The target is a reverse transcriptase domain-containing protein from Thiolapillus sp., and the sequence shown may be just one of its domains. The site is a largely nonpolar surface formed by helices and neighbouring loops.

Target sequence: MNDVLHALDNGDVSLLTLLDLSAAFDTIDHNILLQRLEHLYGISGTPLNWFRSYLSNRTQTVIINNKLSQPSMLNFGVPQGSVLGPILFILYTKPLTTLIRQHSISNQSFADDTQLYNSCRPDQIDASVQSMQDCISDVKTWMTANKLKLNDDKTESLLIASNRTHFPNPPPISIHIGNTDIPFSSQA

The starting design is a 65-residue minibinder with two helices: MTLKEMKEAFKKQYDELAEAEEELKKKPGKNFSDEEKKILKEIRTQAAALAALIKILEEEEEEEQ

Modelled complex:
Amino acid sequence: MNDVLHALDNGDVSLLTLLDLSAAFDTIDHNILLQRLEHLYGISGTPLNWFRSYLSNRTQTVIINNKLSQPSMLNFGVPQGSVLGPILFILYTKPLTTLIRQHSISNQSFADDTQLYNSCRPDQIDASVQSMQDCISDVKTWMTANKLKLNDDKTESLLIASNRTHFPNPPPISIHIGNTDIPFSSQA
Amino acid sequence: MTLKEMKEAFKKQYDELAEAEEELKKKPGKNFSDEEKKILKEIRTQAAALAALIKILEEEEEEEQ
Repeated sequence: MNDVLHALDNGDVSLLTLLDLSAAFDTIDHNILLQRLEHLYGISGTPLNWFRSYLSNRTQTVIINNKLSQPSMLNFGVPQGSVLGPILFILYTKPLTTLIRQHSISNQSFADDTQLYNSCRPDQIDASVQSMQDCISDVKTWMTANKLKLNDDKTESLLIASNRTHFPNPPPISIHIGNTDIPFSSQA
Repeated sequence: MTLKEMKEAFKKQYDELAEAEEELKKKPGKNFSDEEKKILKEIRTQAAALAALIKILEEEEEEEQ
């Protein structure tokens, strides 16, 4: 959000695309995740075997009810379980961050949502929209290769500019993503 | 939840597992039963996994700066 305010102060145009990955978390490929934990993050041996067990059996529930026999043992595993899914998804999608950066587009992830951001001068808006479209095309290709799906129905895109911004030509009213034109939303 | 908040939750649980291990070691008798050995292994395995996650989250915080 601070970047948008800075762009407005400079007379620049902000292009923001919101990708909804919420359905994708339920479809992560466990073997890809485990291979990524090992090769990208260096997790091996006993820790990796624990993640393998967690992904296949949810064995943490059994440990909570052990012979340590205190009411706090029931709470002992629950906070871990409630946080672990989101972080594993972040680790699974880390290569996506690198891919987006190669397009010189900023991204910010909020657990299962991804926000893509770019800004430009008003006379460069067509090139900026093209760059965002190219980035999203690569994102969708990566998603398919990694056995994930976007929630296309929830994809939104915003074009944000000051009322005083001068466009030499009429700015685009939509962004083309896949086989669909998504009109730029009115922002709140 | 932020990455910092996730990291703090894992650190708290790691400390609780360390306390559970120390309590188990205080029991009279130096020979653990088969059930106690299983509990100790589960504590140590989960603690190792949490330590790995904490390290990753510390590295991610550095990248965000």

Nothing here was measured in the laboratory, so every structure and binding effect is a computational prediction. Each step mutates the binder and compares the result with the parent, the best design up to that point.

## Step 1: A48→S

Problem: A48, in the binder's second helix, rests against target P47. What does adding a hydroxyl with A48→S do?

Solution: The ranking is essentially unchanged, and the parent stays. Serine only grazes target T46 and P47, which suggests that little depends on this contact.

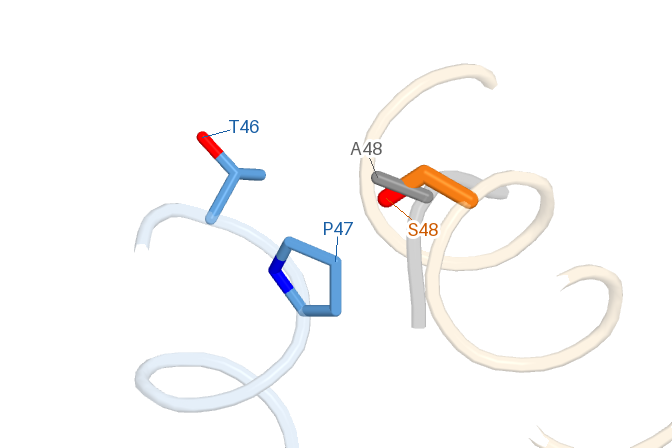
A48→S beside target T46 and P47, with the old side chain gray, the new one orange and target residues blue. Throughout, dashed lines are the polar contacts of just the one model drawn; the text follows the consensus of the predictions, so the two can differ.

## Step 2: I39→K and E42→R

Problem: In the second helix, I39 brushes target K67 and E42 has no lasting contact. How do I39→K and E42→R fare?

Solution: The variant ranks lower and is dropped. It has no reliable modelled pose. Extra positive charge near target K67 may be unfavorable, but the two mutations cannot be separated.

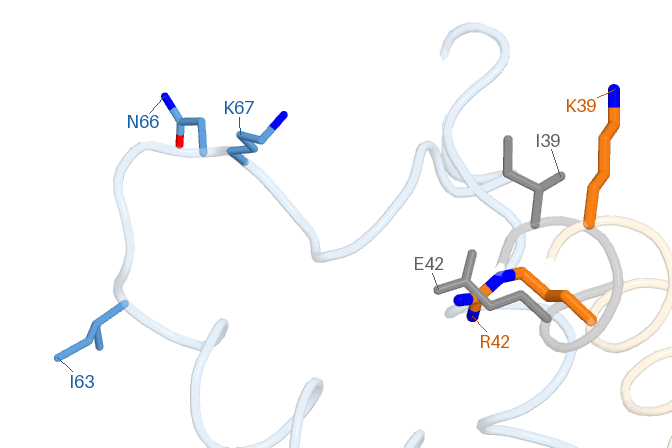
I39→K and E42→R with target I63, N66 and K67.

## Step 3: I56→V

Problem: I56, in the second helix, sits against target Y41, I43 and L91. What follows when I56→V removes one carbon?

Solution: The variant is predicted to bind more tightly and becomes the parent. Valine keeps the same partners, while binder A49 and A52 gain contact with target P47, and binder L53 with target I87. The smaller side chain may let the helix settle more closely.

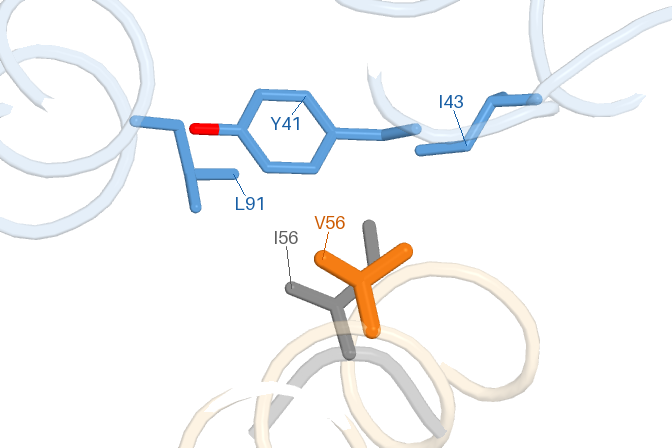
I56→V with target Y41, I43 and L91.

## Step 4: A49→S and E60→Q

Problem: Along the same helix, A49 nestles against target P47, W50 and F51, and E60 forms a salt bridge with target K94. What is the effect of A49→S with E60→Q?

Solution: The pair ranks far lower and is discarded, with no dependable pose. A hydroxyl among nonpolar rings and the loss of a charge pair are both plausible costs, and either could dominate.

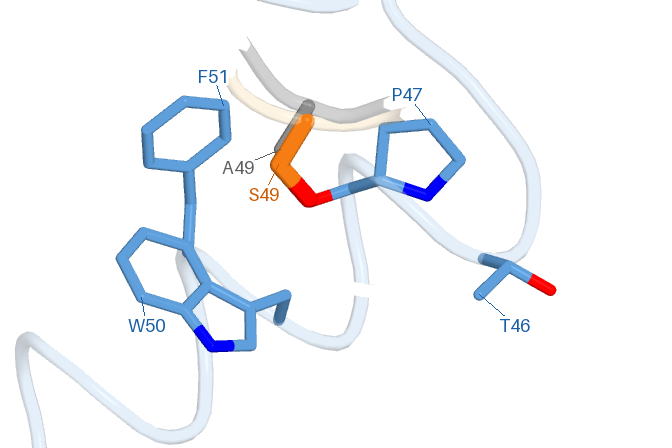
A49→S with target T46, P47, W50 and F51.

## Step 5: F10→W

Problem: F10, in the first helix, lies on target V83, L84 and I87. How does the larger ring of F10→W compare?

Solution: It underperforms in silico, so the parent stays. The binder cannot be placed with confidence, perhaps because the indole is too bulky for this aliphatic patch.

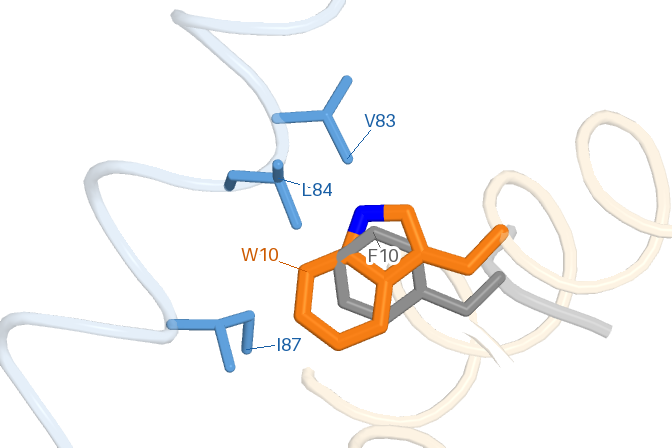
F10→W with target V83, L84 and I87.

## Step 6: Q13→K and T45→D

Problem: In the parent, Q13 of the first helix just reaches target P79, and T45 of the second leans on target T46 and W50. What do Q13→K and T45→D bring?

Solution: Together they outperform the parent in silico, and both are carried forward. K13 lies against target P79, while D45 keeps target T46 and loses W50. Neither forms a salt bridge, and the contacts leave the source of the gain unclear.

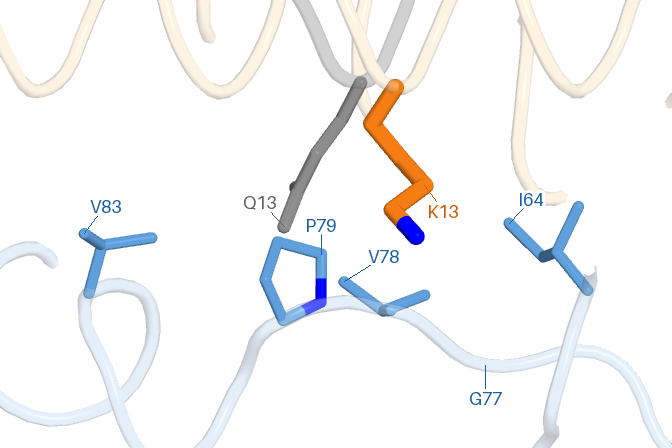
Q13→K with target I64, G77, V78, P79 and V83.

## Step 7: K13→Q

Problem: K13 now rests on target P79. What happens when K13→Q restores glutamine, with D45 still present?

Solution: The two designs rank about level, and the parent keeps K13. Q13 hydrogen-bonds to target Q80, while binder E63 loses its salt bridge to target K94. Since lysine seems dispensable, T45→D is the likelier source of the previous gain.

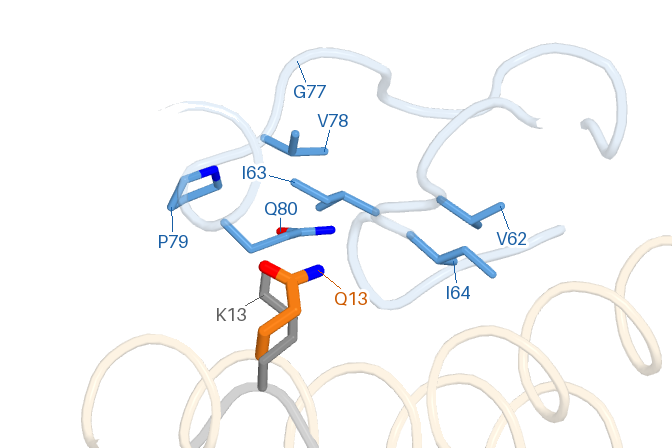
K13→Q with nearby target residues, including P79 and Q80.

## Step 8: F10→W and A48→V

Problem: F10 covers target V83, L84 and I87, and A48 meets target P47. How does the design respond to F10→W together with A48→V?

Solution: Predicted binding is weaker, and neither mutation is kept. Both new residues retain the old partners, but binder M1 and M6 leave target V83, and M6 picks up target I90. Given step 5, tryptophan is the likelier cause, possibly by displacing its neighbours.

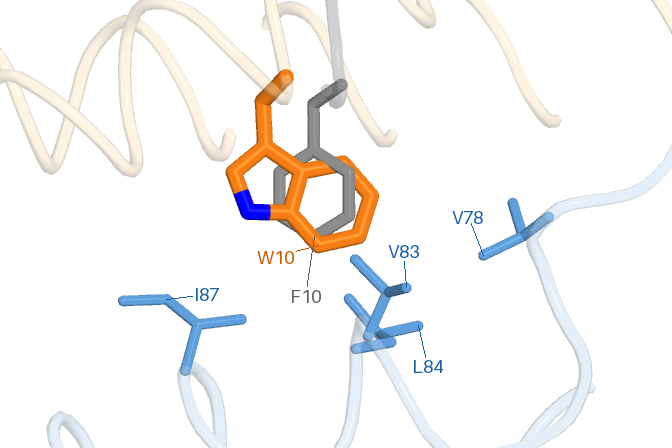
F10→W with target V78, V83, L84 and I87.

## Step 9: F10→L and K13→Q

Problem: F10 still touches target V83, L84 and I87, and K13 touches target P79. Where do F10→L and K13→Q place the design?

Solution: It ranks higher and becomes the parent. L10 holds target V83 and I87, and Q13 has no persistent partner. Binder M6 gains target I90 and binder A9 gains target V83, although the E63 bridge to target K94 disappears. K13→Q alone was neutral, so leucine probably accounts for the gain by letting the first helix fit more snugly.

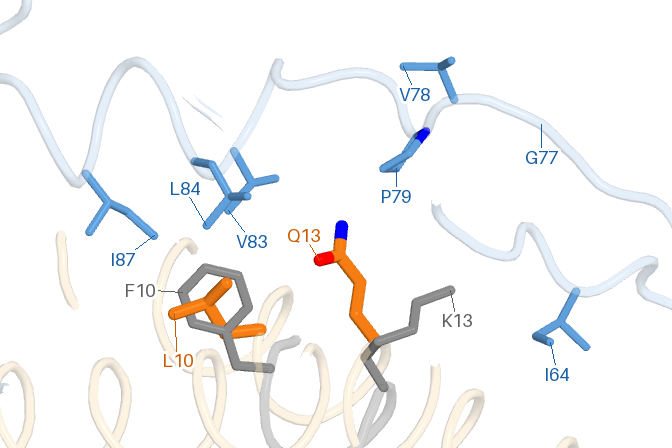
F10→L and K13→Q with nearby target residues, including P79, V83, L84 and I87.

## Step 10: E42→L

Problem: E42 now skims target Q60 and T61 in a loop. What does the nonpolar replacement E42→L do?

Solution: Predicted binding hardly moves, and the parent stays. L42 only brushes target Q60 and V62, and binder Q46 gains a hydrogen bond to the backbone of target V62. Position 42 seems too peripheral for leucine to bury much surface.

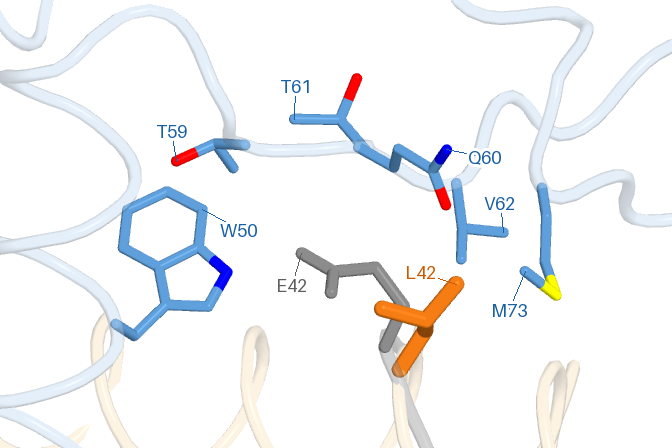
E42→L with nearby target residues, including Q60, T61 and V62.

## Step 11: E42→T and Q46→L

Problem: E42 lightly touches target Q60 and T61, while Q46, one turn along, lies against target W50. What comes of E42→T with Q46→L?

Solution: This variant underperforms in silico and is set aside. T42 has no stable contact, L46 still meets target W50, and binder L24 reaches target L68. These contacts do not explain the decline, though losing glutamine's ability to hydrogen-bond could contribute.

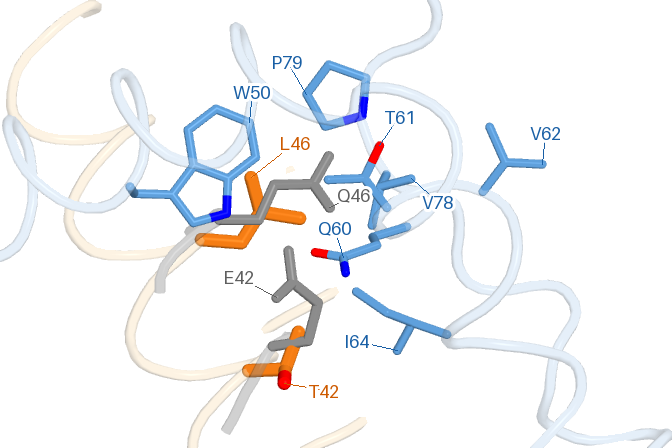
E42→T and Q46→L with nearby target residues, including W50, Q60, T61 and V62.

## Step 12: L53→V

Problem: L53, in the second helix, contacts target F51 and I87. How does the shorter side chain of L53→V fare?

Solution: It roughly ties with the parent, which is retained. The pose shifts, and V53 keeps only target F51. Binder L50 gains target L84 as binder L10 loses target V83, so repacking may compensate for the lost bulk.

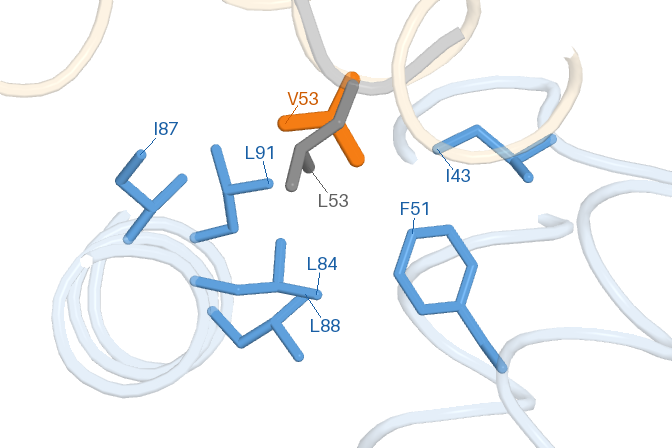
L53→V with nearby target residues, including F51, L84 and I87.

## Step 13: D45→A and A49→G

Problem: D45 meets target T46, and A49 sits against target P47, W50 and F51. What results from trimming both, with D45→A and A49→G?

Solution: The ranking shows no clear change, so the parent stands. A45 contacts target W50, while G49 only grazes alanine's former partners. The effects might offset each other, but neither aspartate nor the methyl at 49 appears indispensable.

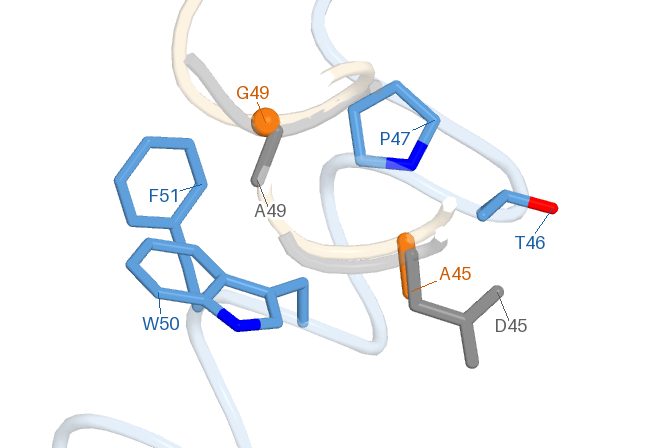
D45→A and A49→G with target T46, P47, W50 and F51.

## Step 14: L53→F and L57→N

Problem: L53 touches target F51 and I87, and L57, one turn on, also touches target I87. How do L53→F and L57→N compare with the two leucines?

Solution: The variant is predicted to bind much more weakly and is dropped. F53 adds target L84, L88 and L91, but N57 scarcely reaches target I87 and L91. Binder M6 and A9 lose target I90 and V83 respectively, while binder L3 gains I90. The ring may disturb the fit, or the amide may be ill suited to its nonpolar surroundings.

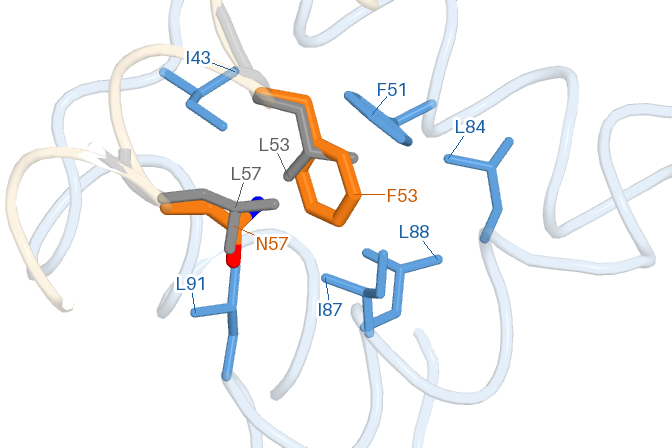
L53→F and L57→N with target I43, F51, L84, I87, L88 and L91.

## Step 15: A48→L

Problem: In this parent, A48 makes only glancing contact with target P47. What does the longer reach of A48→L change?

Solution: The variant performs much like the parent in silico and is not adopted. L48 rests on target T46, while binder M6 loses target P86. With serine also neutral, position 48 looks like a tolerant edge of the interface.

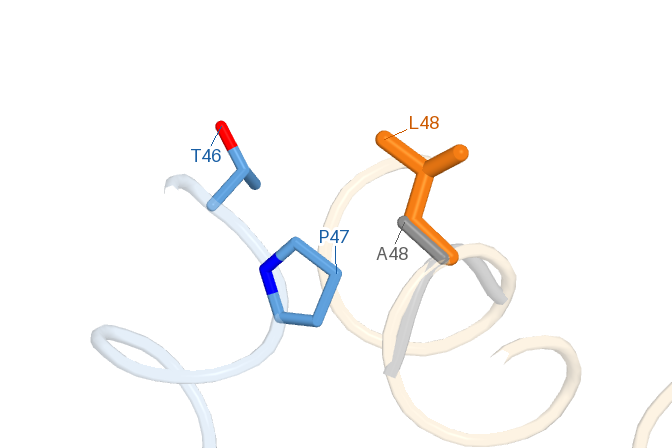
A48→L with target T46 and P47.

## Step 16: A49→V and L53→F

Problem: A49 contacts target P47, W50 and F51, and L53 contacts target F51 and I87. What happens when A49→V and L53→F enlarge both?

Solution: The design falls far below the parent in rank and is discarded. V49 trades target F51 for V78, and F53 moves to target L37, I43, L88 and L91. Binder L10 loses target V83, although binder E63 regains its bridge to target K94. Crowding is a plausible cause, and L53→F is shared with step 14, but it is not tested alone.

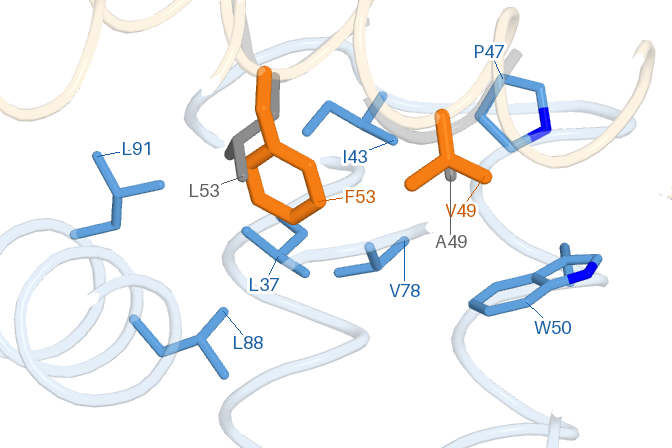
A49→V and L53→F with nearby target residues, including P47, W50, L88 and L91.

## Step 17: L53→E

Problem: L53 lies against target F51 and I87. How does a carboxylate fare there, with L53→E?

Solution: Predicted binding is far weaker, no trustworthy pose emerges, and the parent stays. Glutamate would probably have to shed its water among nonpolar side chains, with no opposite charge to compensate.

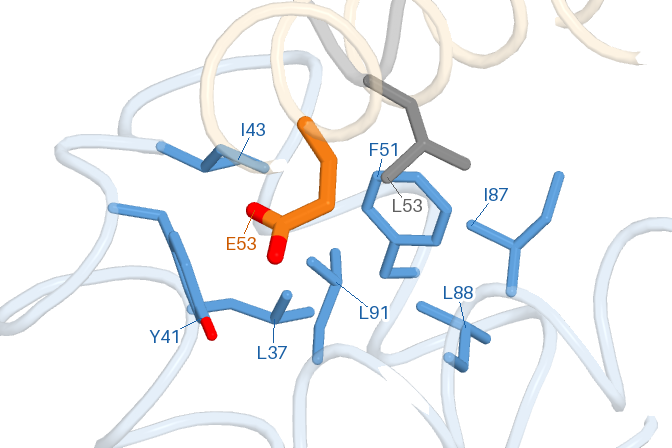
L53→E laid onto the parent's pose, with nearby target residues including F51, I87 and L91.

## Step 18: L10→Y and L53→R

Problem: L10 contacts target V83 and I87, and L53 contacts target F51 and I87. What is the result of L10→Y with L53→R?

Solution: The pair underperforms by a wide margin in silico and is dropped, with its pose uncertain. Tyrosine returns a large ring to position 10, and arginine brings charge to position 53. Earlier steps make both suspect.

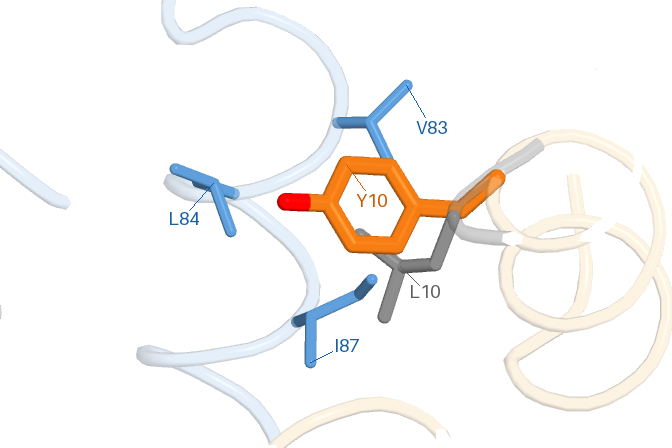
L10→Y laid onto the parent's pose, with target V83, L84 and I87.

## The final design

The best design is the parent from step 9. It differs from the start by F10→L, T45→D and I56→V, with position 13 back to glutamine. It ranks far higher than the starting design, and its interface is predicted with confidence.

Final sequence: MTLKEMKEALKKQYDELAEAEEELKKKPGKNFSDEEKKILKEIRDQAAALAALIKVLEEEEEEEQ

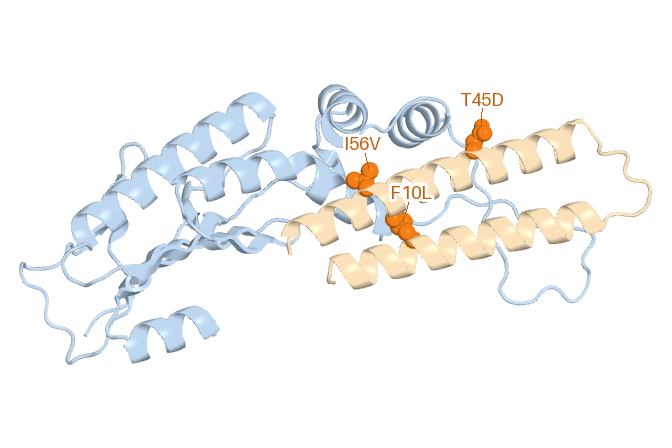
The final complex, with the target pale blue, the binder pale orange and side chains that differ from the start as orange spheres.

## What this target wants

The predictions favor modestly sized nonpolar side chains at the centre of the interface. On the binder's first helix, M6, A9 and L10 cover the target patch of V83, P86, I87 and I90, and leucine appears to suit position 10 better than an aromatic ring.

On the second helix, A49 and A52 fit against the target surface around I43, P47, W50 and F51. Position 49 tolerates glycine in the one pairing tried. Position 53, facing target F51 and I87, favors leucine or valine, and L57 continues the contact with I87. At position 56, valine is preferred to isoleucine against target Y41, I43 and L91.

Toward the edges, binder D45 beside target T46, Q46 against target W50 and the E60 salt bridge to target K94 are reasonable to keep, though none is shown to be essential. Binder positions 13 and 48 accept some variety, and 42 accepts leucine.

The predictions argue most directly against tryptophan at binder position 10 and glutamate at 53. Evidence from paired mutations also cautions against phenylalanine or arginine at 53, serine or valine at 49, asparagine at 57, and added positive charge at 39 and 42. On this surface, a close fit appears to matter more than reaching additional target residues.